How a nanobody meets a helical patch on an archaeal HD domain, one replacement at a time

The surface in question is a mostly helical stretch near the end of the target chain, with a short loop in it. It mixes greasy side chains with charged ones: a pair of glutamates at one end, a nonpolar strip in the middle, and a cluster of arginines and lysine around a tyrosine at the other. The target is an HD domain-containing protein from Methanomicrobiales, and the binder is a nanobody, a single antibody domain that reaches its target mainly through three loops, CDR1, CDR2 and CDR3. Every structure here was modelled and every binding outcome is a computed prediction; nothing was measured.

Target sequence: MREQDCIALLRHAGCSEGVIAHCRAVRDLALTYASNPIVDRDLVEAGALLHDIGRGVTHDLHHAEAGGAICRSLGLDDAVAAIVERHIGAGLTTDECSILNLTPCDCMPRTLEEKIVAHADNLVKGTRIITLEERLVRAIALPRRQRKRIYRLALEVELLR
Starting nanobody sequence: QVQLQESGGGSVQPGGSLTLSCAASGYTSSITIMGWFRQAPGKENEGVAAILLSTGFTTYADSVKGRFTISRDNAKDTVYLRMNSLKPEDTAIYYCASFSLRRLLLDDFEYWGQGTQVTVSS

Structure prediction before any mutation:
């Protein structure tokens, strides 16, 4: 899927130009982890561009599940929808989703492409790339287990560069 | 290899102020982040404030923004939490924590103090 097609889908879903600019910045960073041939670079690009498509309908944590539903209703590959659903922080377990009043599902990133997009999103604030250290300082309000998962995800993905 | 010692806890009335301090010792050159956490009876540990030592960037939980300030002593491995406009909801054991991101072993990632009690009661 070409970038122009992804941007058109974001606009059609109601995403602001600020959200679109953020998704482009996340895609640019995510592709720096996609040089290894075991990574599906086209999937990383599409997943990163579309990861916040649910922000067309909501800006709270529901945007991940809403975005997955939007991707499926558009007939996009399930692999893209999975990236979108699993991009919050370093993933959410079924119990964590329930506590947060989200649909109970295992929203932990599993594939390399899912992990790359989630990690890249963690290191982009608006359109600015931040350090892992700043990301973890900004995560002070998260439960300890979620902060540790962000750190572990970063260690894993940074090995791909 | 990093040891943290909190001080400054105590009892105050609502609207009062306290300043907590946390002195780090041992292998302090590895520390990248220092922060304050609290645990009220029957509640999970929650992050309150953190500071990135290299840049001075700070962040706060929404519940304490505008009332609490984290700061550091540039000459010492010490951070402070200045707490103003204290509320009964701020009653908790406050823990200092340090994070050493240059170490990749997870059991060396975080170091915690023993905690200091803050009680806000009418």

Residues are numbered sequentially along each chain as shown, not by an antibody scheme. In the starting model, the nanobody's CDR1 residue Ile33 sat against target Glu133 and Val137. From CDR2, Ala50 met target Ile140, Leu52 met Glu133, Phe57 lay against Glu134, Val137 and Arg138, and Thr59 touched Val137, Arg138 and Ile140. Framework residue Phe37 reached target Ile140 and Arg147. In CDR3, Leu101 contacted Glu133, Leu136 and Tyr151, Leu106 contacted Tyr151 and Arg152, Phe109 contacted Tyr151, and Glu110 formed a salt bridge with Arg144. The backbones of Leu101 and Arg103 each hydrogen-bonded to target Tyr151. This design was the first template.

One variant carried p.Ala50Asp in CDR2. Engagement of the target by the p.Ala50Asp variant was predicted to wane sharply. Ala50 had been a small nonpolar contact for target Ile140, and the model could not place Asp50 there with any confidence. A likely reason is that a negative charge gains nothing beside a greasy isoleucine. The template stayed as it was.

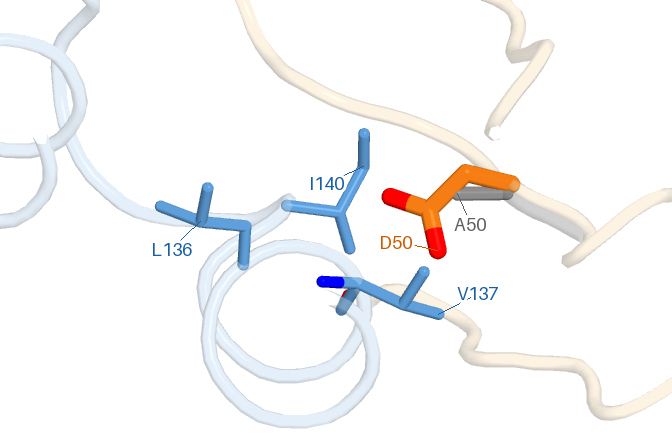
Close-up of p.Ala50Asp laid onto the earlier design's pose, with the old side chain gray, the new one orange, and target residues Leu136, Val137 and Ile140 blue. Here and below, any dashes link polar atoms that lie close in one sampled model; the discussion ignores those that don't recur across predictions.

Next came a double variant in CDR2, p.Ala50Val with p.Phe57Arg. Within the binder, this pair of changes was predicted to decrease affinity for the target by a large margin. Neither new side chain had a trustworthy position, so the old contacts of Ala50 with Ile140, and of Phe57 with Glu134, Val137 and Arg138, could not be counted on. Arg57 would have put a positive charge near target Arg138, which may have hurt, although Glu134 was also nearby. The pair cannot show how much Val50 mattered. The template was again unchanged.

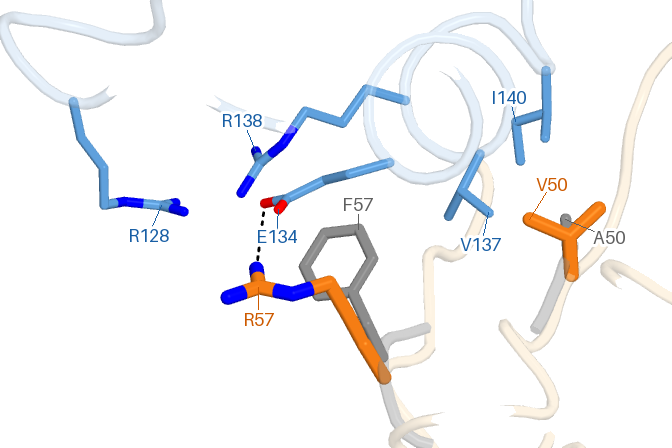
Close-up of p.Phe57Arg and p.Ala50Val, with target residues Arg128, Glu134, Val137, Arg138 and Ile140.

The p.Ile51Leu variant altered the CDR2 residue next to Ala50. For this variant, binding to the target probably deteriorated. Ile51 had only grazed target Val137, and Leu51 held no lasting contact with the target at all. The two side chains are equally greasy and differ in shape, so the small lost contact is the only visible clue, and a thin one. The replacement was not kept.

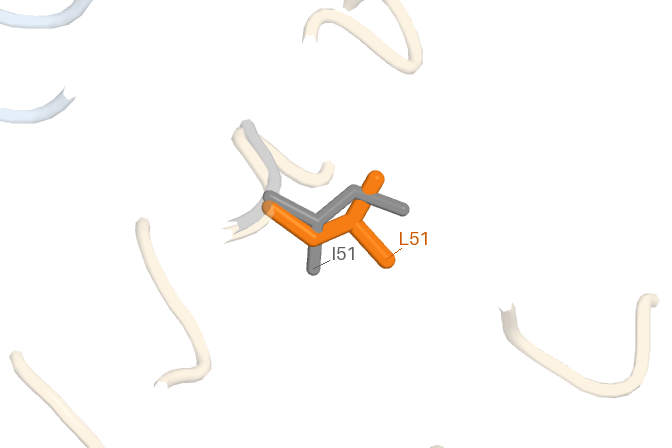
Close-up of p.Ile51Leu, where no target residue is close enough to be drawn.

Another double variant joined p.Ile51Val in CDR2 to p.Phe109Trp in CDR3. For this variant, predicted affinity for the target relative to the template fell. Val51 grazed target Val137 just as Ile51 had. At the other site, Phe109 had rested on target Tyr151, while Trp109 made only a light contact with Lys148. Leu104 moved in against Tyr151, and Ile33 lost its contact with Glu133. The larger tryptophan may not have fitted where phenylalanine did, but the two edits were not separated. The template stood.

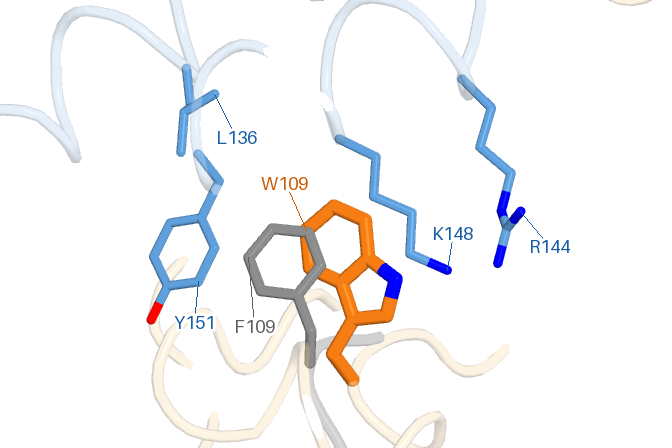
Close-up of p.Phe109Trp, with target residues Leu136, Arg144, Lys148 and Tyr151.

The p.Leu52Met variant changed a CDR2 residue that touches target Glu133. For binding to the target, p.Leu52Met was predicted to be detrimental. The contacts do not explain this: Met52 kept Glu133 and added Glu134 and Val137, and Phe109 picked up Lys148. More neighbors did not mean a better prediction here. Leu52 was retained.

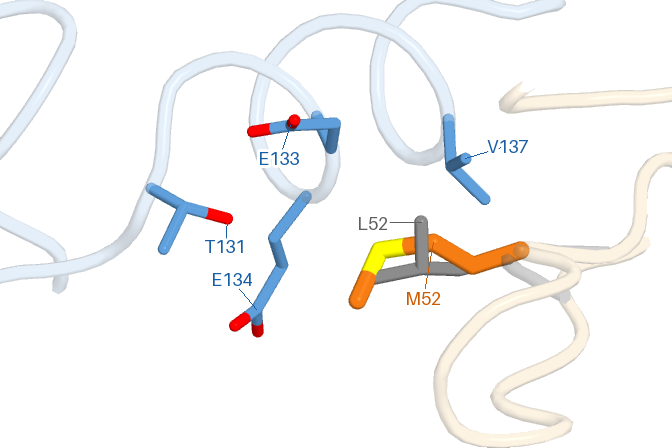
Close-up of p.Leu52Met, with target residues Thr131, Glu133, Glu134 and Val137.

In the following variant, p.Thr32Ile in CDR1 was combined with p.Phe57Leu in CDR2. Carrying both, the binder was predicted to bind better than the template. Thr32 had only brushed target Glu133, whereas Ile32 lay firmly against it. Leu57 touched the same three target residues as Phe57: Glu134, Val137 and Arg138. Nearby, Leu52 gained Val137, and Ile33 exchanged Glu133 for Leu136. The extra nonpolar contact may have helped, but the pair does not reveal which replacement was responsible. Both were carried forward, so the template now had Ile32 and Leu57.

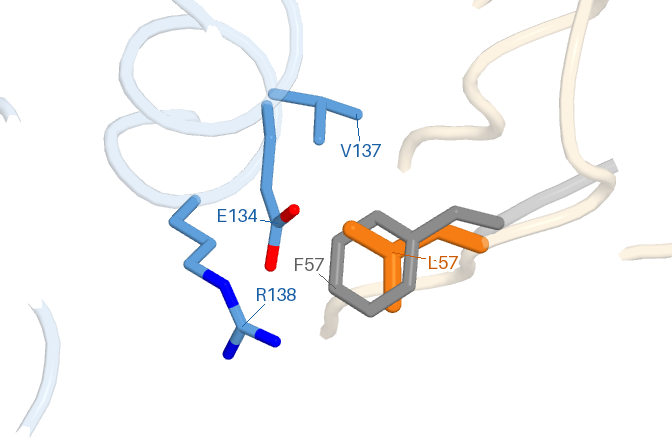
Close-up of p.Phe57Leu, with target residues Glu134, Val137 and Arg138.

The p.Leu52Arg variant returned to the middle of CDR2. Engagement of the target by this variant was predicted to wane severely. In the current template Leu52 touched target Glu133, Glu134 and Val137, and Arg52 could not be placed reliably against any of them. Arginine could in principle pair with either glutamate, so the result suggests that losing a compact nonpolar side chain cost more than opposite charge could repay. The template kept Leu52.

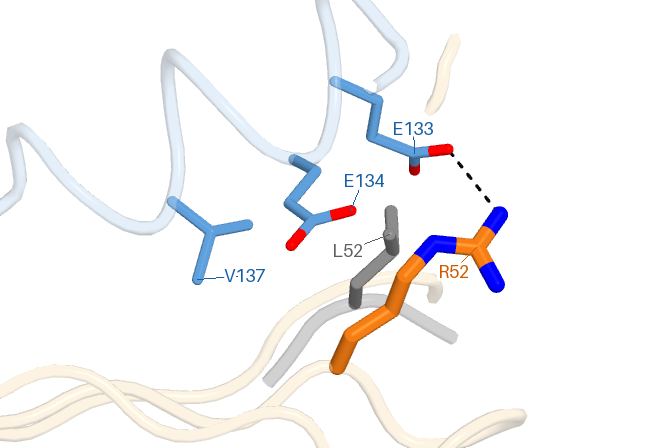
Close-up of p.Leu52Arg, with target residues Glu133, Glu134 and Val137.

A further double variant put threonine back in CDR1 with p.Ile32Thr and added p.Thr59Tyr in CDR2. Within the binder, this combination was predicted to increase affinity for the target. Thr32 no longer held a steady contact with target Glu133. Tyr59 kept the Val137, Arg138 and Ile140 contacts of Thr59 and added Ala141. In CDR3, Phe109 now met Lys148 and Tyr151, and Glu110 met Arg144. There were losses too: Leu52 left Glu134, and Leu57 left Val137 and Arg138. The larger aromatic surface of tyrosine is a plausible source of the gain, though the two edits were not tested apart. Both were carried forward, giving a template with Thr32, Leu57 and Tyr59.

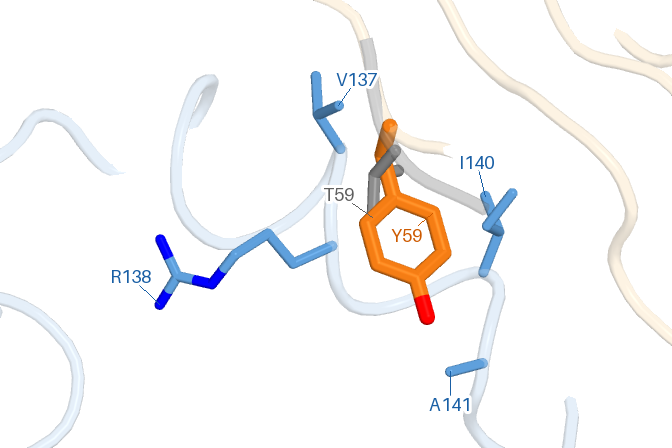
Close-up of p.Thr59Tyr, with target residues Val137, Arg138, Ile140 and Ala141.

The p.Leu57Ile variant made a subtle swap in CDR2. For this variant, binding to the target probably deteriorated, and by a wide margin. Ile57 still touched target Glu134, as Leu57 had, and Leu104 even gained Tyr151. Nothing in those contacts accounts for so large a drop. Leucine and isoleucine are the same size and differ only in branching, so the position seems sensitive to shape. Leu57 remained in the template.

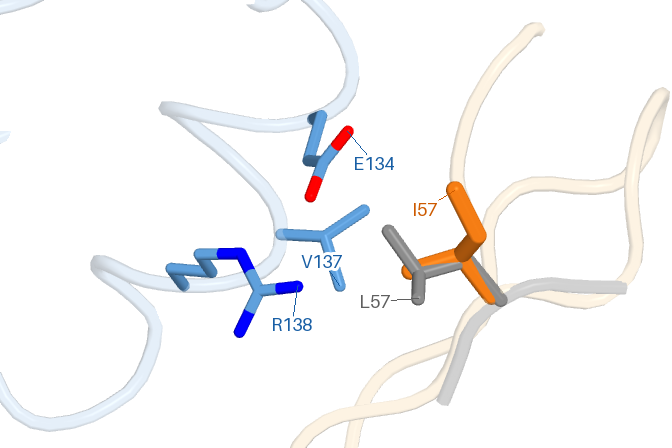
Close-up of p.Leu57Ile, with target residues Glu134, Val137 and Arg138.

Then p.Ile33Thr in CDR1 was paired with p.Tyr59His in CDR2. For this variant, predicted affinity for the target relative to the template fell. Ile33 had touched target Leu136 and Val137, and the smaller, more polar Thr33 kept only Val137. His59 kept Val137 and Arg138 and its side chain hydrogen-bonded to the backbone of Arg138, but it gave up Ile140 and Ala141. Farther off, Phe109 lost Lys148, and Glu110 lost both its contact with Arg144 and its salt bridge with Arg147. Reduced nonpolar contact probably outweighed the new hydrogen bond, with the blame shared between two edits. Neither was kept.

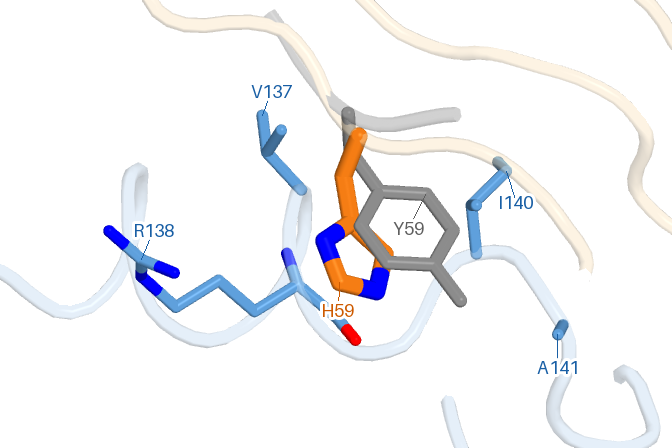
Close-up of p.Tyr59His, with target residues Val137, Arg138, Ile140 and Ala141.

The p.Phe99Leu variant changed a residue at the start of CDR3. For binding to the target, p.Phe99Leu was predicted to be beneficial. Its own contacts were slight either way: Phe99 had skimmed target Arg147, and Leu99 skimmed Leu136 instead. Elsewhere, Ala50 gained Val137, and Asp107 gained Lys148 and Tyr151, while Tyr59 lost Ile140 and Ala141 and Phe109 lost Lys148. The smaller side chain may have let the loop settle with acidic Asp107 near basic Lys148. Since this was a single edit, the predicted gain belongs to it. Leu99 joined Leu57 and Tyr59 in the template.

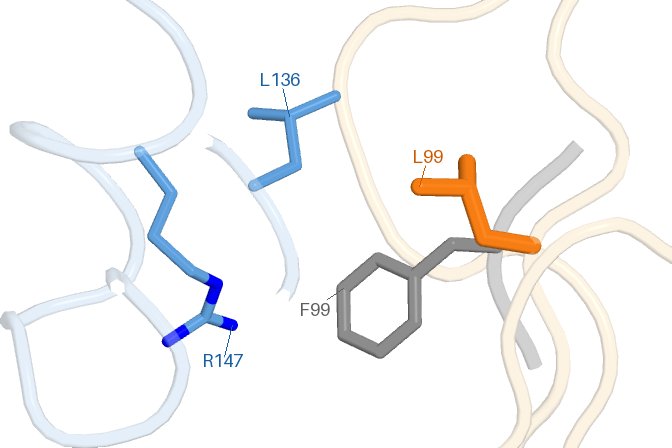
Close-up of p.Phe99Leu, with target residues Leu136 and Arg147.

With p.Phe109Leu, the change fell near the end of CDR3. Carrying it, the binder was predicted to bind far worse than the template. Phe109 had been resting on target Ile140, and Leu109 found no stable partner on the target. Ile33 also lost Leu136, and Asp107 lost Lys148 and Tyr151. Asp108 gained Tyr151 and Glu110 regained a salt bridge with Arg144, yet the prediction still dropped. Leucine is greasy but smaller and not aromatic, so it probably could not fill phenylalanine's place. Phe109 stayed.

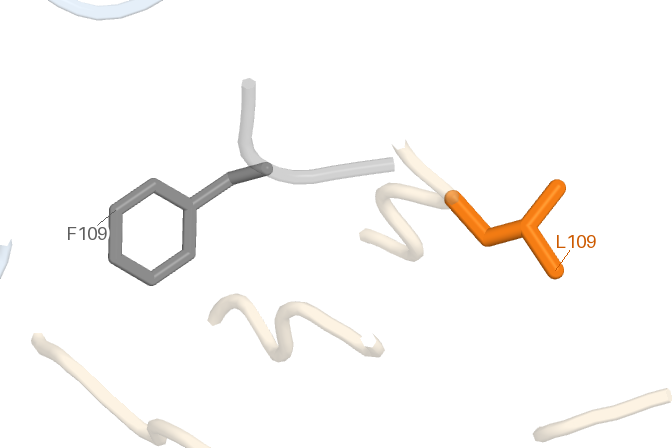
Close-up of p.Phe109Leu with the old binder laid onto the new pose, where no target residue is close enough to be drawn.

Two neighbors in CDR3 changed together in the p.Arg103Trp and p.Leu104Ile variant. Engagement of the target by this variant was predicted to wane heavily. Arg103 had lightly touched target Tyr151, Leu155 and Leu159, and Trp103 kept none of them securely. Ile104 brushed Tyr151, where Leu104 had made no steady contact. Asp107 lost Tyr151 and Arg152, and Asp108 lost its salt bridge with Arg144. The loss of charge pairing is a reasonable explanation, but the edits cannot be told apart. The template did not change.

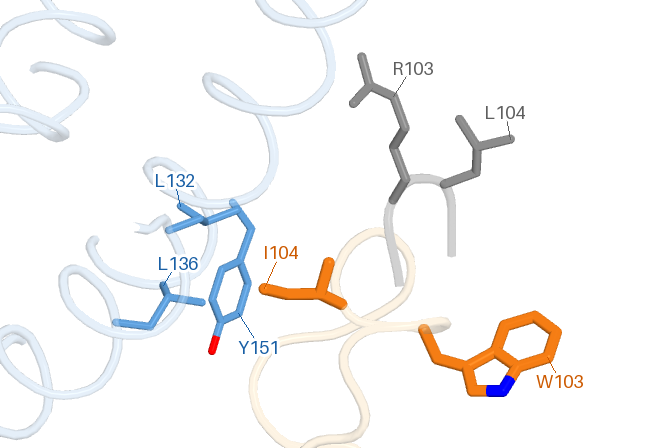
Close-up of p.Arg103Trp and p.Leu104Ile with the old binder laid onto the new pose, showing target residues Leu132, Leu136 and Tyr151.

The p.Leu52Asp variant placed an acid in the middle of CDR2. Within the binder, this change was predicted to decrease affinity for the target drastically. Leu52 had been in contact with target Glu133, and Asp52 had no dependable position. Two negative charges near each other should repel, and the nonpolar contact was gone as well. Leu52 was kept.

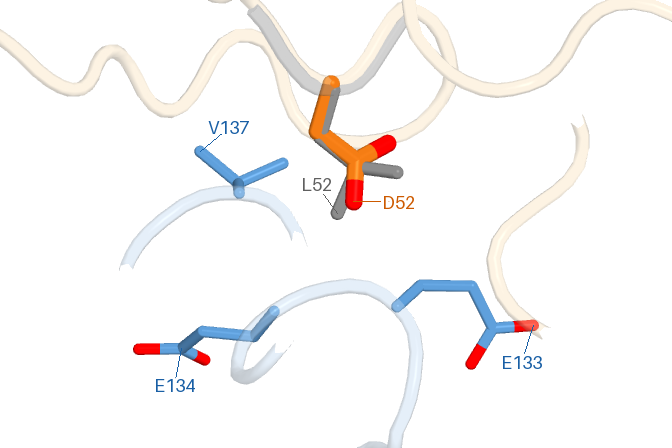
Close-up of p.Leu52Asp laid onto the earlier design's pose, with target residues Glu133, Glu134 and Val137.

In CDR3, p.Arg103Ile was combined with p.Phe109Glu. For this variant, binding to the target probably deteriorated badly. Ile103 lost the light touches of Arg103 on target Tyr151, Leu155 and Leu159, and Glu109 lost Phe109's contact with Ile140. Asp107 let go of Lys148, Tyr151 and Arg152, although its backbone gained a hydrogen bond to Tyr151. Tyr59 also gained Ile140, and Leu106 gained Leu155. An acid is a poor substitute for an aromatic ring beside isoleucine, which may be part of the answer; the share due to Ile103 is unknown. Neither edit was adopted.

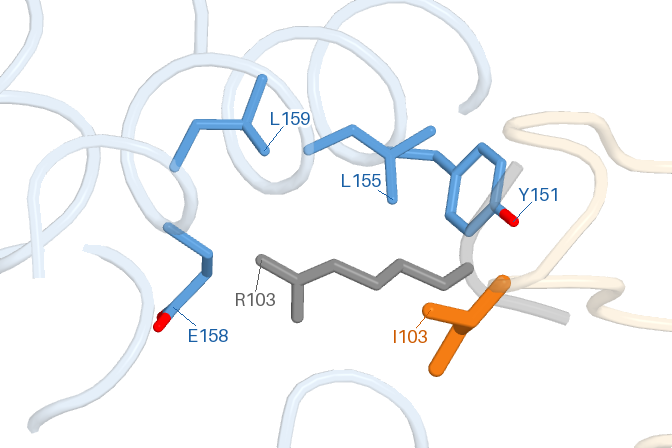
Close-up of p.Arg103Ile, with target residues Tyr151, Leu155, Glu158 and Leu159.

Two tryptophans entered together with p.Tyr59Trp in CDR2 and p.Arg102Trp in CDR3. For this variant, predicted affinity for the target relative to the template fell steeply. Tyr59 had touched target Val137 and Arg138, and the backbone of Arg102 had hydrogen-bonded to Tyr151. The model could not settle either tryptophan. Their bulk may have been too much for these sites, but the pair does not show which one did the harm. The template was left as it stood.

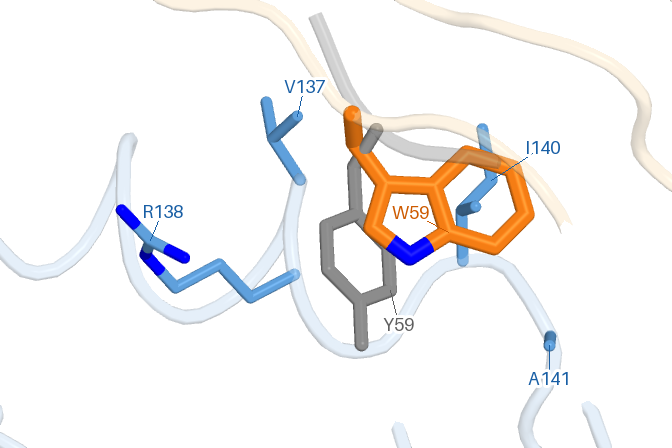
Close-up of p.Tyr59Trp, with target residues Val137, Arg138, Ile140 and Ala141.

The best design overall was therefore the template with p.Phe57Leu, p.Thr59Tyr and p.Phe99Leu. Position 32 had ended up as threonine again. Its binding was predicted to be far better than the starting nanobody's, with a confidently modelled interface.

Final nanobody sequence: QVQLQESGGGSVQPGGSLTLSCAASGYTSSITIMGWFRQAPGKENEGVAAILLSTGLTYYADSVKGRFTISRDNAKDTVYLRMNSLKPEDTAIYYCASLSLRRLLLDDFEYWGQGTQVTVSS

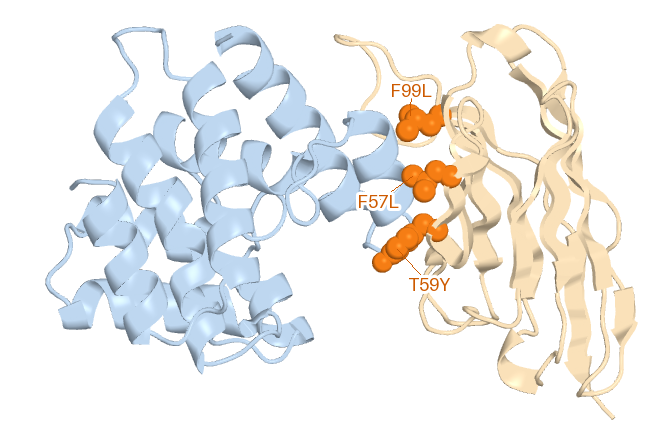
The whole final complex, with the target pale blue, the binder pale orange, and the side chains that differ from the start shown as orange spheres.

So what does this target want from a binder? The predictions favor a nonpolar core laid along target Leu136, Val137 and Ile140. Binder Ile33, Phe37, Ala50, Leu52 and Leu101 supply much of it. Keep position 50 small and uncharged, since aspartate alone was predicted to be very harmful. Keep leucine at 52: methionine was predicted to be worse, and either charge far worse. Position 51 also favored isoleucine over leucine.

At 57, leucine looks best, with the caveat that its advantage over phenylalanine appeared alongside another edit; isoleucine alone was strongly disfavored. At 59, tyrosine is the favored choice, though its gain and the losses with histidine and tryptophan all came in pairs. Leucine at 99 has cleaner support, having been tested alone.

In CDR3, keep phenylalanine at 109. Leucine alone was predicted to fail badly there, and tryptophan and glutamate did poorly in pairs. Leaving Arg103 alone is also prudent, since both pairs that replaced it fell far. The basic end of the site, target Arg144, Arg147, Lys148 and Arg152, calls for acids, which Asp107 and Asp108 provide through salt bridges in the final model. The backbones of Arg102 and Leu106 hydrogen-bond to target Tyr151, so the loop's shape probably matters as well. Those acids were never replaced themselves, so their importance is inferred from the contacts. Above all, the predictions advise against putting charge into the nonpolar CDR2 contacts, and against judging a replacement by its number of neighbors alone.